Client: A tyrosine sits where a loop runs into a helix, with a phenylalanine next in line. That is the landmark of this site on a YpoC-like domain-containing protein from Jeotgalibacillus.

The target sequence is: MNNKIELQNRYKNELFFSGDEIELALPLKEGGLFQPYFQPEFQWSQTDQRPPWEEINYWLPLLKEEWELINDRLTSNFDKNNPAVKQDMVKGFSIFFMMLFWSNGKPVDVNSWKESSLPFKTTCLNLIERLEFALNNADSYFARIQLNELVLEIHKKSAKKLALQSVQKKSPKE

My starting design, a 72-residue minibinder, is: SNLSDDEIRRILEAAAEVLAPEYPDQHEFEMAMHELMQNYPMSLAFTVRLMARLIEIWKAADAARRARGGGR

Predicted complex (target, then binder):
Amino acid sequence: MNNKIELQNRYKNELFFSGDEIELALPLKEGGLFQPYFQPEFQWSQTDQRPPWEEINYWLPLLKEEWELINDRLTSNFDKNNPAVKQDMVKGFSIFFMMLFWSNGKPVDVNSWKESSLPFKTTCLNLIERLEFALNNADSYFARIQLNELVLEIHKKSAKKLALQSVQKKSPKE
Amino acid sequence: SNLSDDEIRRILEAAAEVLAPEYPDQHEFEMAMHELMQNYPMSLAFTVRLMARLIEIWKAADAARRARGGGR
Repeated sequence: MNNKIELQNRYKNELFFSGDEIELALPLKEGGLFQPYFQPEFQWSQTDQRPPWEEINYWLPLLKEEWELINDRLTSNFDKNNPAVKQDMVKGFSIFFMMLFWSNGKPVDVNSWKESSLPFKTTCLNLIERLEFALNNADSYFARIQLNELVLEIHKKSAKKLALQSVQKKSPKE
Repeated sequence: SNLSDDEIRRILEAAAEVLAPEYPDQHEFEMAMHELMQNYPMSLAFTVRLMARLIEIWKAADAARRARGGGR
């Protein structure tokens, strides 16, 4: 069963979506990430599930594992004439946006991400310059280097924050 | 070394002008330039800005090569 829905403004970025509508192939595949891009947010909006940023303990390791698979493909088979390289870079960008925004308790905003990310406490060094470069040069060797480093940085900071929260819950002062 | 960011930029841009015609593959050019950058102390922000500029130099050389009909 397919539903056409109007694409929310925060998703309007031609790297990920074309046009003002998206057709969803319902039911969405459990645990899927990319059909459509930002799939867990569409799952949340179509059901009574909790929003993905309230389940970051669940999503963070799954996103990291998927990035590792994608990055291994990119590293082993980098060929600019292979259209799968561009597709894998776009998947990688979507993973980074999910990690970044969900780590800060926010839904993804790929339309106005520079402004939306300004107040983020869990972020990357020189985020705007590095991510803007990578997005504008998605088929570039150096864009892949920057994307991988950005993913590793946000994963490390988010995992550290979650671990500290876990320690605080286990050892309340008496 | 006490090279300023402007001095590093000039050195690497000059290297890119010489090397870009020899690299018909942009990814190989970027790898070569990234390797050269390892010889200089550079902040992350400066590295990203400089690489963007070096890619522009490569694209100009690639366009010139294609205009001569010896291209790809």

Consultant: The landmark is the target's Y141, followed by F142. The binder's second helix lies against them, while its third covers the target's F133, R130 and E129. All structures and binding changes here are computed from modelled interfaces, not measured.

Client: For the first step, is E30A+M31L+R49Q a gain or a loss for binding?

Consultant: Seemingly a large predicted loss, with no reliable bound arrangement. In the starting design, the binder's E30 hydrogen-bonds to the target's S140 and to the backbone of Y141 and F142. Its M31 rests on Y141, and its R49 forms a salt bridge with the target's E129. Alanine cannot make those hydrogen bonds, and glutamine lacks the charge for a salt bridge, but the blame cannot be divided among three simultaneous edits.

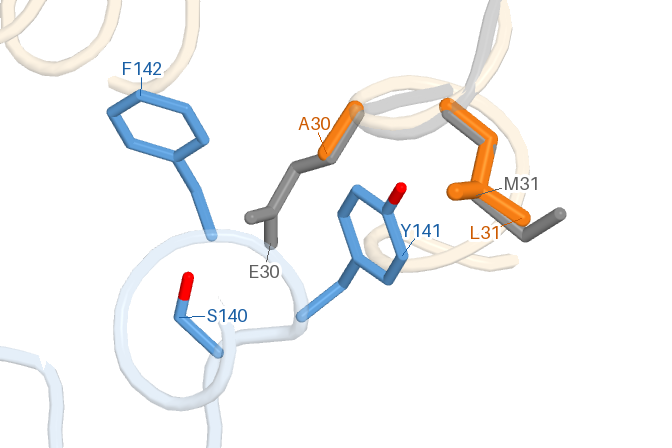
E30A and M31L are laid onto the earlier pose near target S140, Y141 and F142, with old side chains gray, new ones orange and target residues blue. The close-ups each come from a single predicted structure, whose polar contacts are dashed; the discussion ignores those that don't recur across predictions.

Client: Does R72H make a better or a worse binder?

Consultant: Neither; it stays comparable in the prediction. Position 72 is the tip of the binder's tail, where neither arginine nor histidine keeps hold of the target. The starting design remains the current lead.

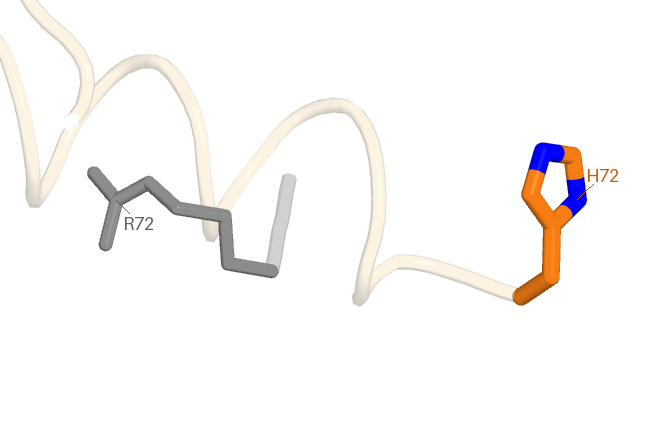
R72H is shown with the old binder laid onto the new pose and no target residue close enough to draw.

Client: What's the likely effect of E30N?

Consultant: Likely a large loss in predicted binding, and the model finds no convincing pose. Asparagine is polar, but shorter than glutamate and uncharged. The target's Y141 and F142 begin a helix, where free backbone NH groups typically welcome a negative charge. I infer that the binder needs glutamate's reach and charge to cap that helix.

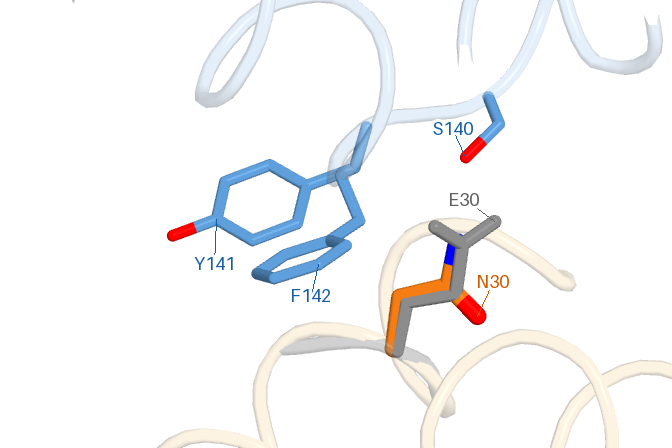
E30N is laid onto the earlier pose beside target S140, Y141 and F142.

Client: In what direction, if any, would V48T move binding?

Consultant: No direction; it is predicted to stay about level. V48, on the binder's third helix, sits against the target's R130, F133 and Q146. Threonine has a similar shape, still meets R130 and F133, touches E129 and hydrogen-bonds to Q146. That bond may just repay the cost of taking a hydroxyl out of water. The current lead keeps valine.

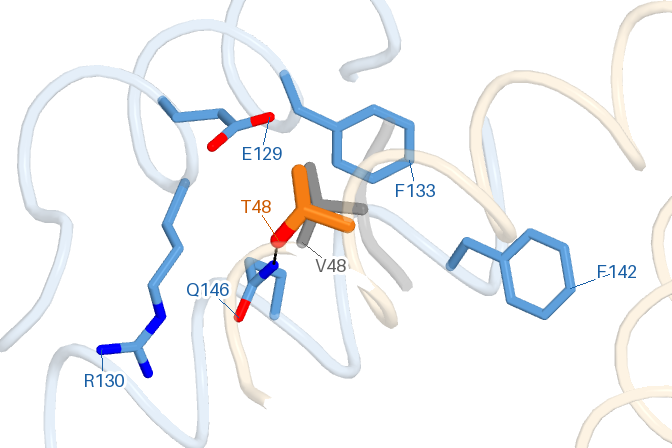
V48T is shown among target E129, R130, F133, F142 and Q146.

Client: Does L44T improve recognition of the target?

Consultant: No, predicted recognition worsens. L44, also on the binder's third helix, lies against the target's L125 and R130, whereas threonine keeps only R130. The binder's R49 adds some packing with E129, without an overall benefit. A polar side chain may suit this spot poorly, though the contacts alone don't settle the cause.

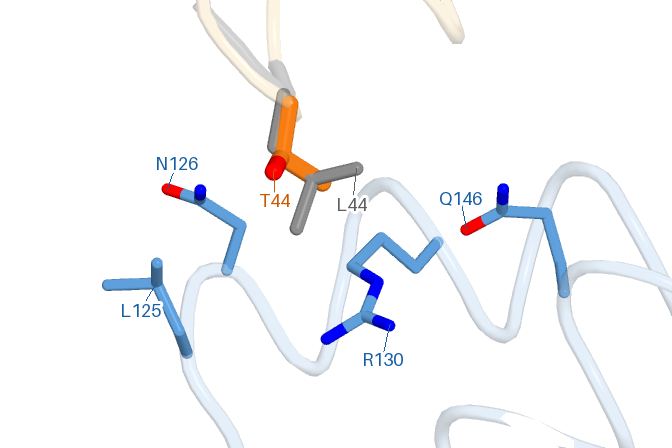
L44T is shown near target L125, N126, R130 and Q146.

Client: How would E22Q+H27Q+I55L change the interaction?

Consultant: It would strengthen it greatly, by the model's estimate, and this becomes the current lead. Position 22, on the binder's first helix, has no lasting target contact either way. On the second helix, H27 touches the target's F78, K80, S140 and Y141 and bonds to the D139 backbone; glutamine instead settles on F78 and bonds to its backbone. On the third, I55 meets only the target's F133, while leucine also reaches N137 and F142.

Meanwhile the binder's M51 gains F133, its H34 moves from F142 to I145, and its E30 gains packing on F142 while losing the S140 hydrogen bond. Fuller coverage of the two phenylalanines is a plausible reason, but no single edit can take the credit.

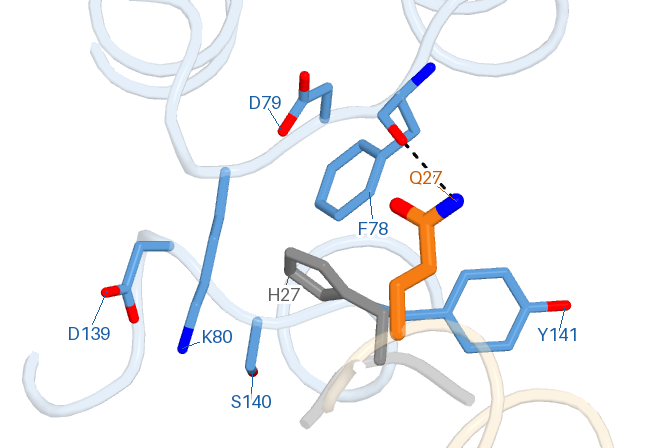
H27Q is shown near target F78, K80, D139, S140 and Y141.

Client: Would you call E30Y a gain or a loss?

Consultant: Seemingly a large loss in the prediction. Tyrosine lies against the target's Y141, F142 and I145 but gives up glutamate's backbone hydrogen bonds. The binder's Q26 picks up one to Y141, yet its M31 and H34 both lose that ring. An aromatic side chain apparently cannot stand in for the cap, so E30 stays.

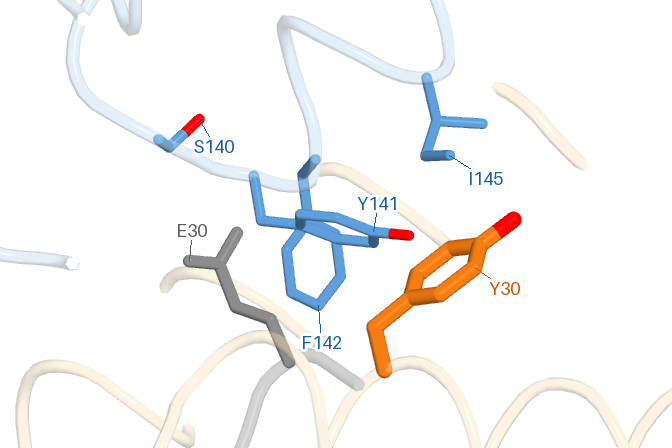
E30Y is shown beside target S140, Y141, F142 and I145.

Client: Is the binder better or worse with L44P?

Consultant: A better binder, as modelled, and L44P joins the current lead. Proline keeps the target's R130 and drops L125, just as threonine does, so contacts don't explain their opposite outcomes. Proline is nonpolar and rigid and often suits a helix's first turn; it may steady the start of the binder's third helix.

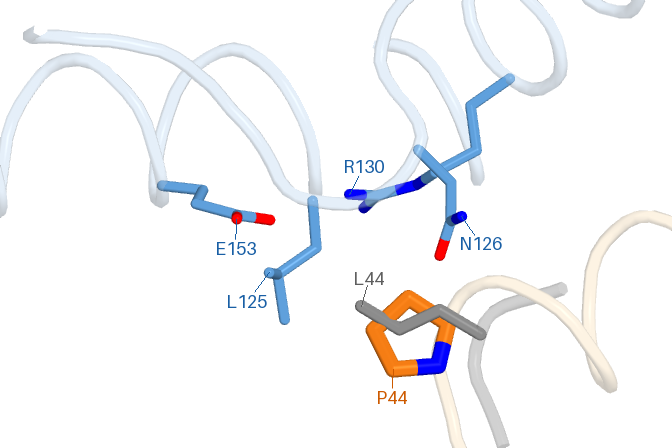
L44P is shown near target L125, N126, R130 and E153.

Client: What effect should I expect from L55E?

Consultant: Likely a large predicted loss. Glutamate keeps leucine's contacts with the target's F133, N137 and F142 and adds a hydrogen bond to S140, while the binder's E30 loses touch with that serine. Burying a charge against two phenylalanines probably costs more than the new bond returns. Leucine stays.

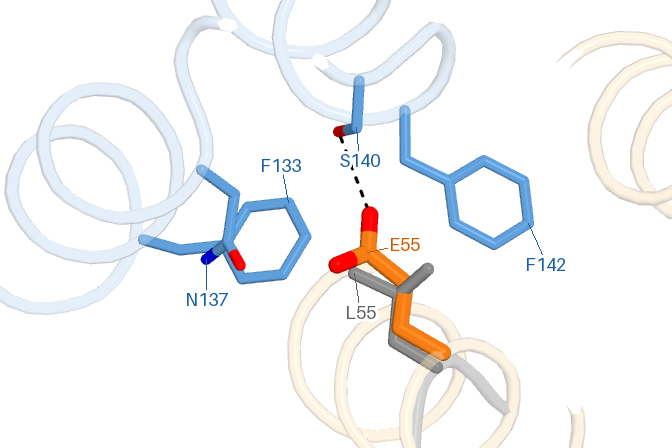
L55E is shown among target F133, N137, S140 and F142.

Client: Which way would M31V move binding?

Consultant: Neither way; computed binding stays about the same. On the binder's second helix, methionine and valine both lean on the target's Y141, so a smaller nonpolar side chain seems sufficient. The current lead keeps methionine.

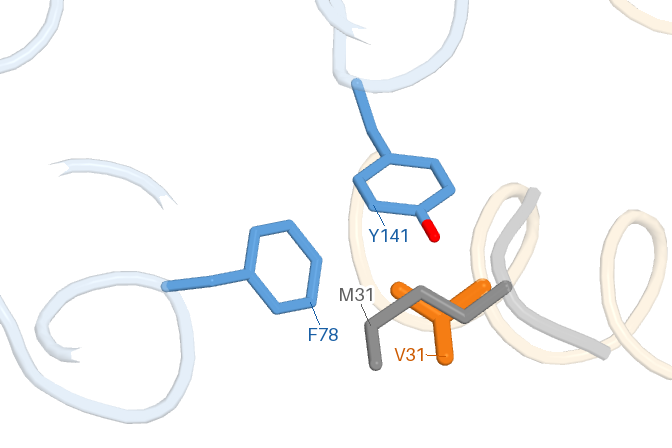
M31V is shown near target F78 and Y141.

Client: Does E30V confer improved recognition?

Consultant: No, predicted recognition worsens sharply, and no dependable pose emerges. Valine's short hydrocarbon side chain cannot replace glutamate's hydrogen bonds to the backbone of the target's Y141 and F142, which fits the capping idea.

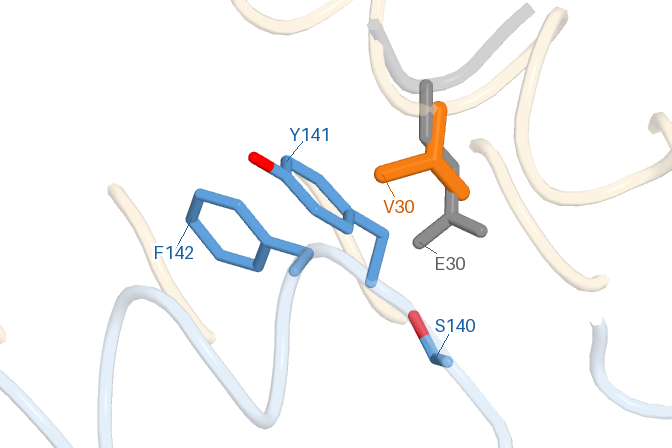
E30V is laid onto the earlier pose near target S140, Y141 and F142.

Client: With P44 now in place, how would E30Y change the interaction?

Consultant: It would weaken it greatly, the model says. Tyrosine again trades the backbone bonds for packing on the target's Y141, F142 and I145, and the binder's Q26 again moves in. The binder's M31 and H34 lose Y141, and this time its Q27 also loses F78. The proline does not rescue this edit.

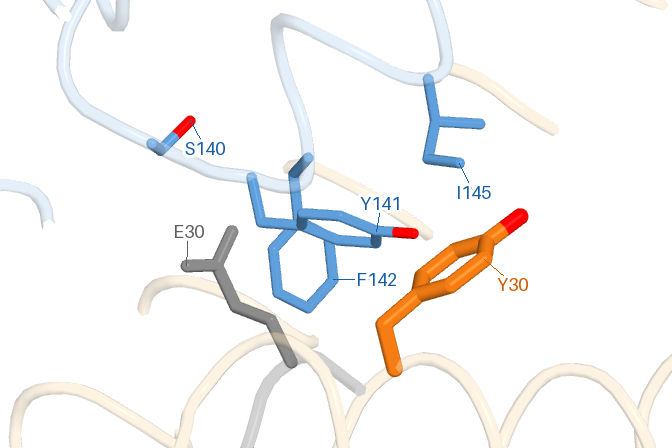
E30Y, in the P44 design, is shown beside target S140, Y141, F142 and I145.

Client: In your view, is L55A a gain or a loss?

Consultant: Seemingly a large loss of predicted binding. Leucine spans the target's F133, N137 and F142, whereas alanine only grazes F142, and the binder's E30 slips off S140. Taken with L55E, this suggests that the position needs both bulk and nonpolar character.

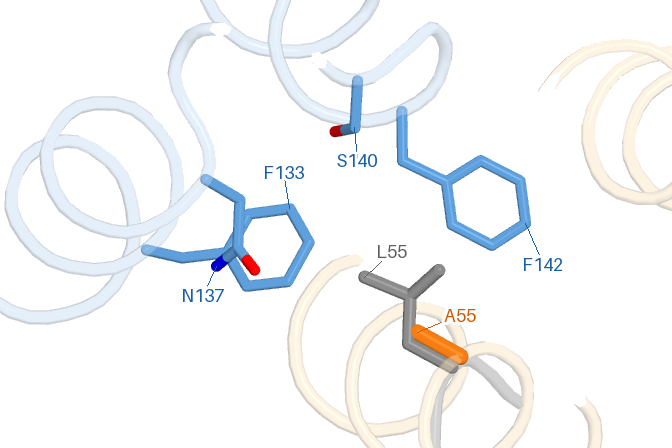
L55A is shown near target F133, N137, S140 and F142.

Client: Does Q27H+M31E+M51Q give a better or a worse binder?

Consultant: A much worse binder, by prediction. Histidine keeps the target's F78 and adds Y141, and glutamate at 31 still meets Y141. M51, on the binder's third helix, touches the target's F133, F142, I145 and Q146; glutamine loses I145 and hydrogen-bonds to Q146. Placing polar groups against aromatic rings may be the problem, but the edits come together, so none is singled out. The current lead is unchanged.

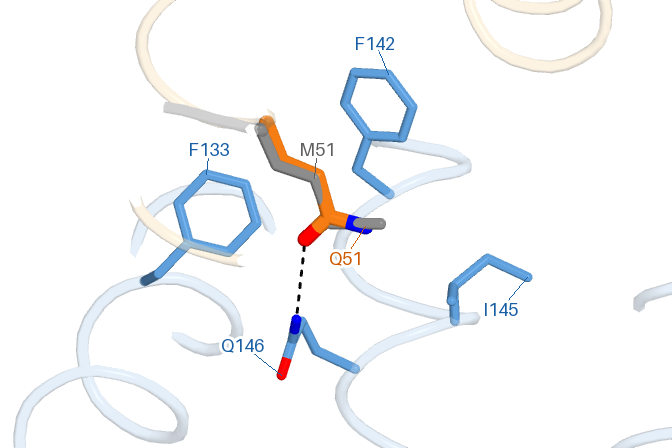
M51Q is shown among target F133, F142, I145 and Q146.

Client: What's the likely effect of A32R?

Consultant: Likely a gain in predicted binding, so it enters the current lead. Neither alanine nor arginine at this position on the binder's second helix makes a persistent target contact, which leaves the gain unexplained. An effect on the binder's own fold or charge is only a guess.

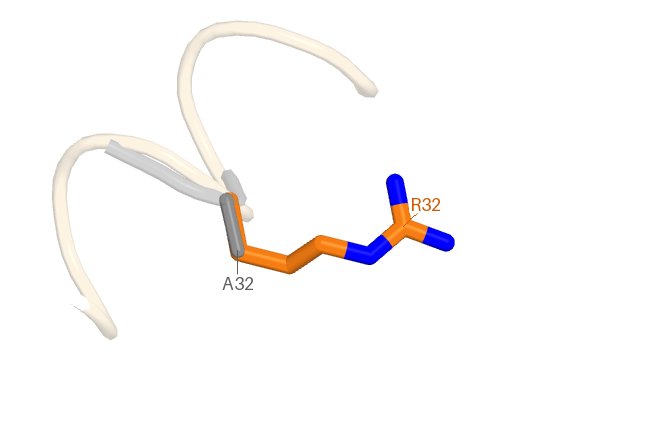
A32R is shown with no target residue close enough to draw.

Client: Which design is best overall?

Consultant: The one carrying E22Q+H27Q+A32R+L44P+I55L. It is predicted to bind far better than the starting design, with a confidently modelled interface.

Its sequence is: SNLSDDEIRRILEAAAEVLAPQYPDQQEFEMRMHELMQNYPMSPAFTVRLMARLLEIWKAADAARRARGGGR

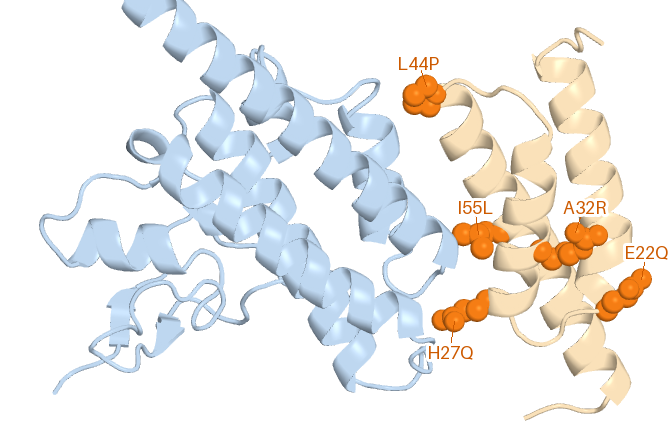
The final complex shows the target in pale blue, the binder in pale orange and the side chains that differ from the start as orange spheres.

Client: So what does this target want from a binder?

Consultant: The predictions favor glutamate at binder position 30, bonded to the backbone of the target's Y141 and F142, and a sizeable nonpolar side chain at 55, such as leucine, over F133 and F142. Binder M51, A52 and L54 also cover that patch, though none is tested alone. Proline is favored at 44, against the target's R130 and, in the final model, L125. Methionine or valine serves at 31, and valine or threonine at 48. The best design also has binder H34 bonded to Y141 and R49 paired with E129, and keeps Q22, Q27 and R32, whose roles are less clear.

The predictions argue against replacing E30, shrinking or charging position 55, and putting threonine at 44. They also caution against trading nonpolar cover of the target's phenylalanines for an extra hydrogen bond.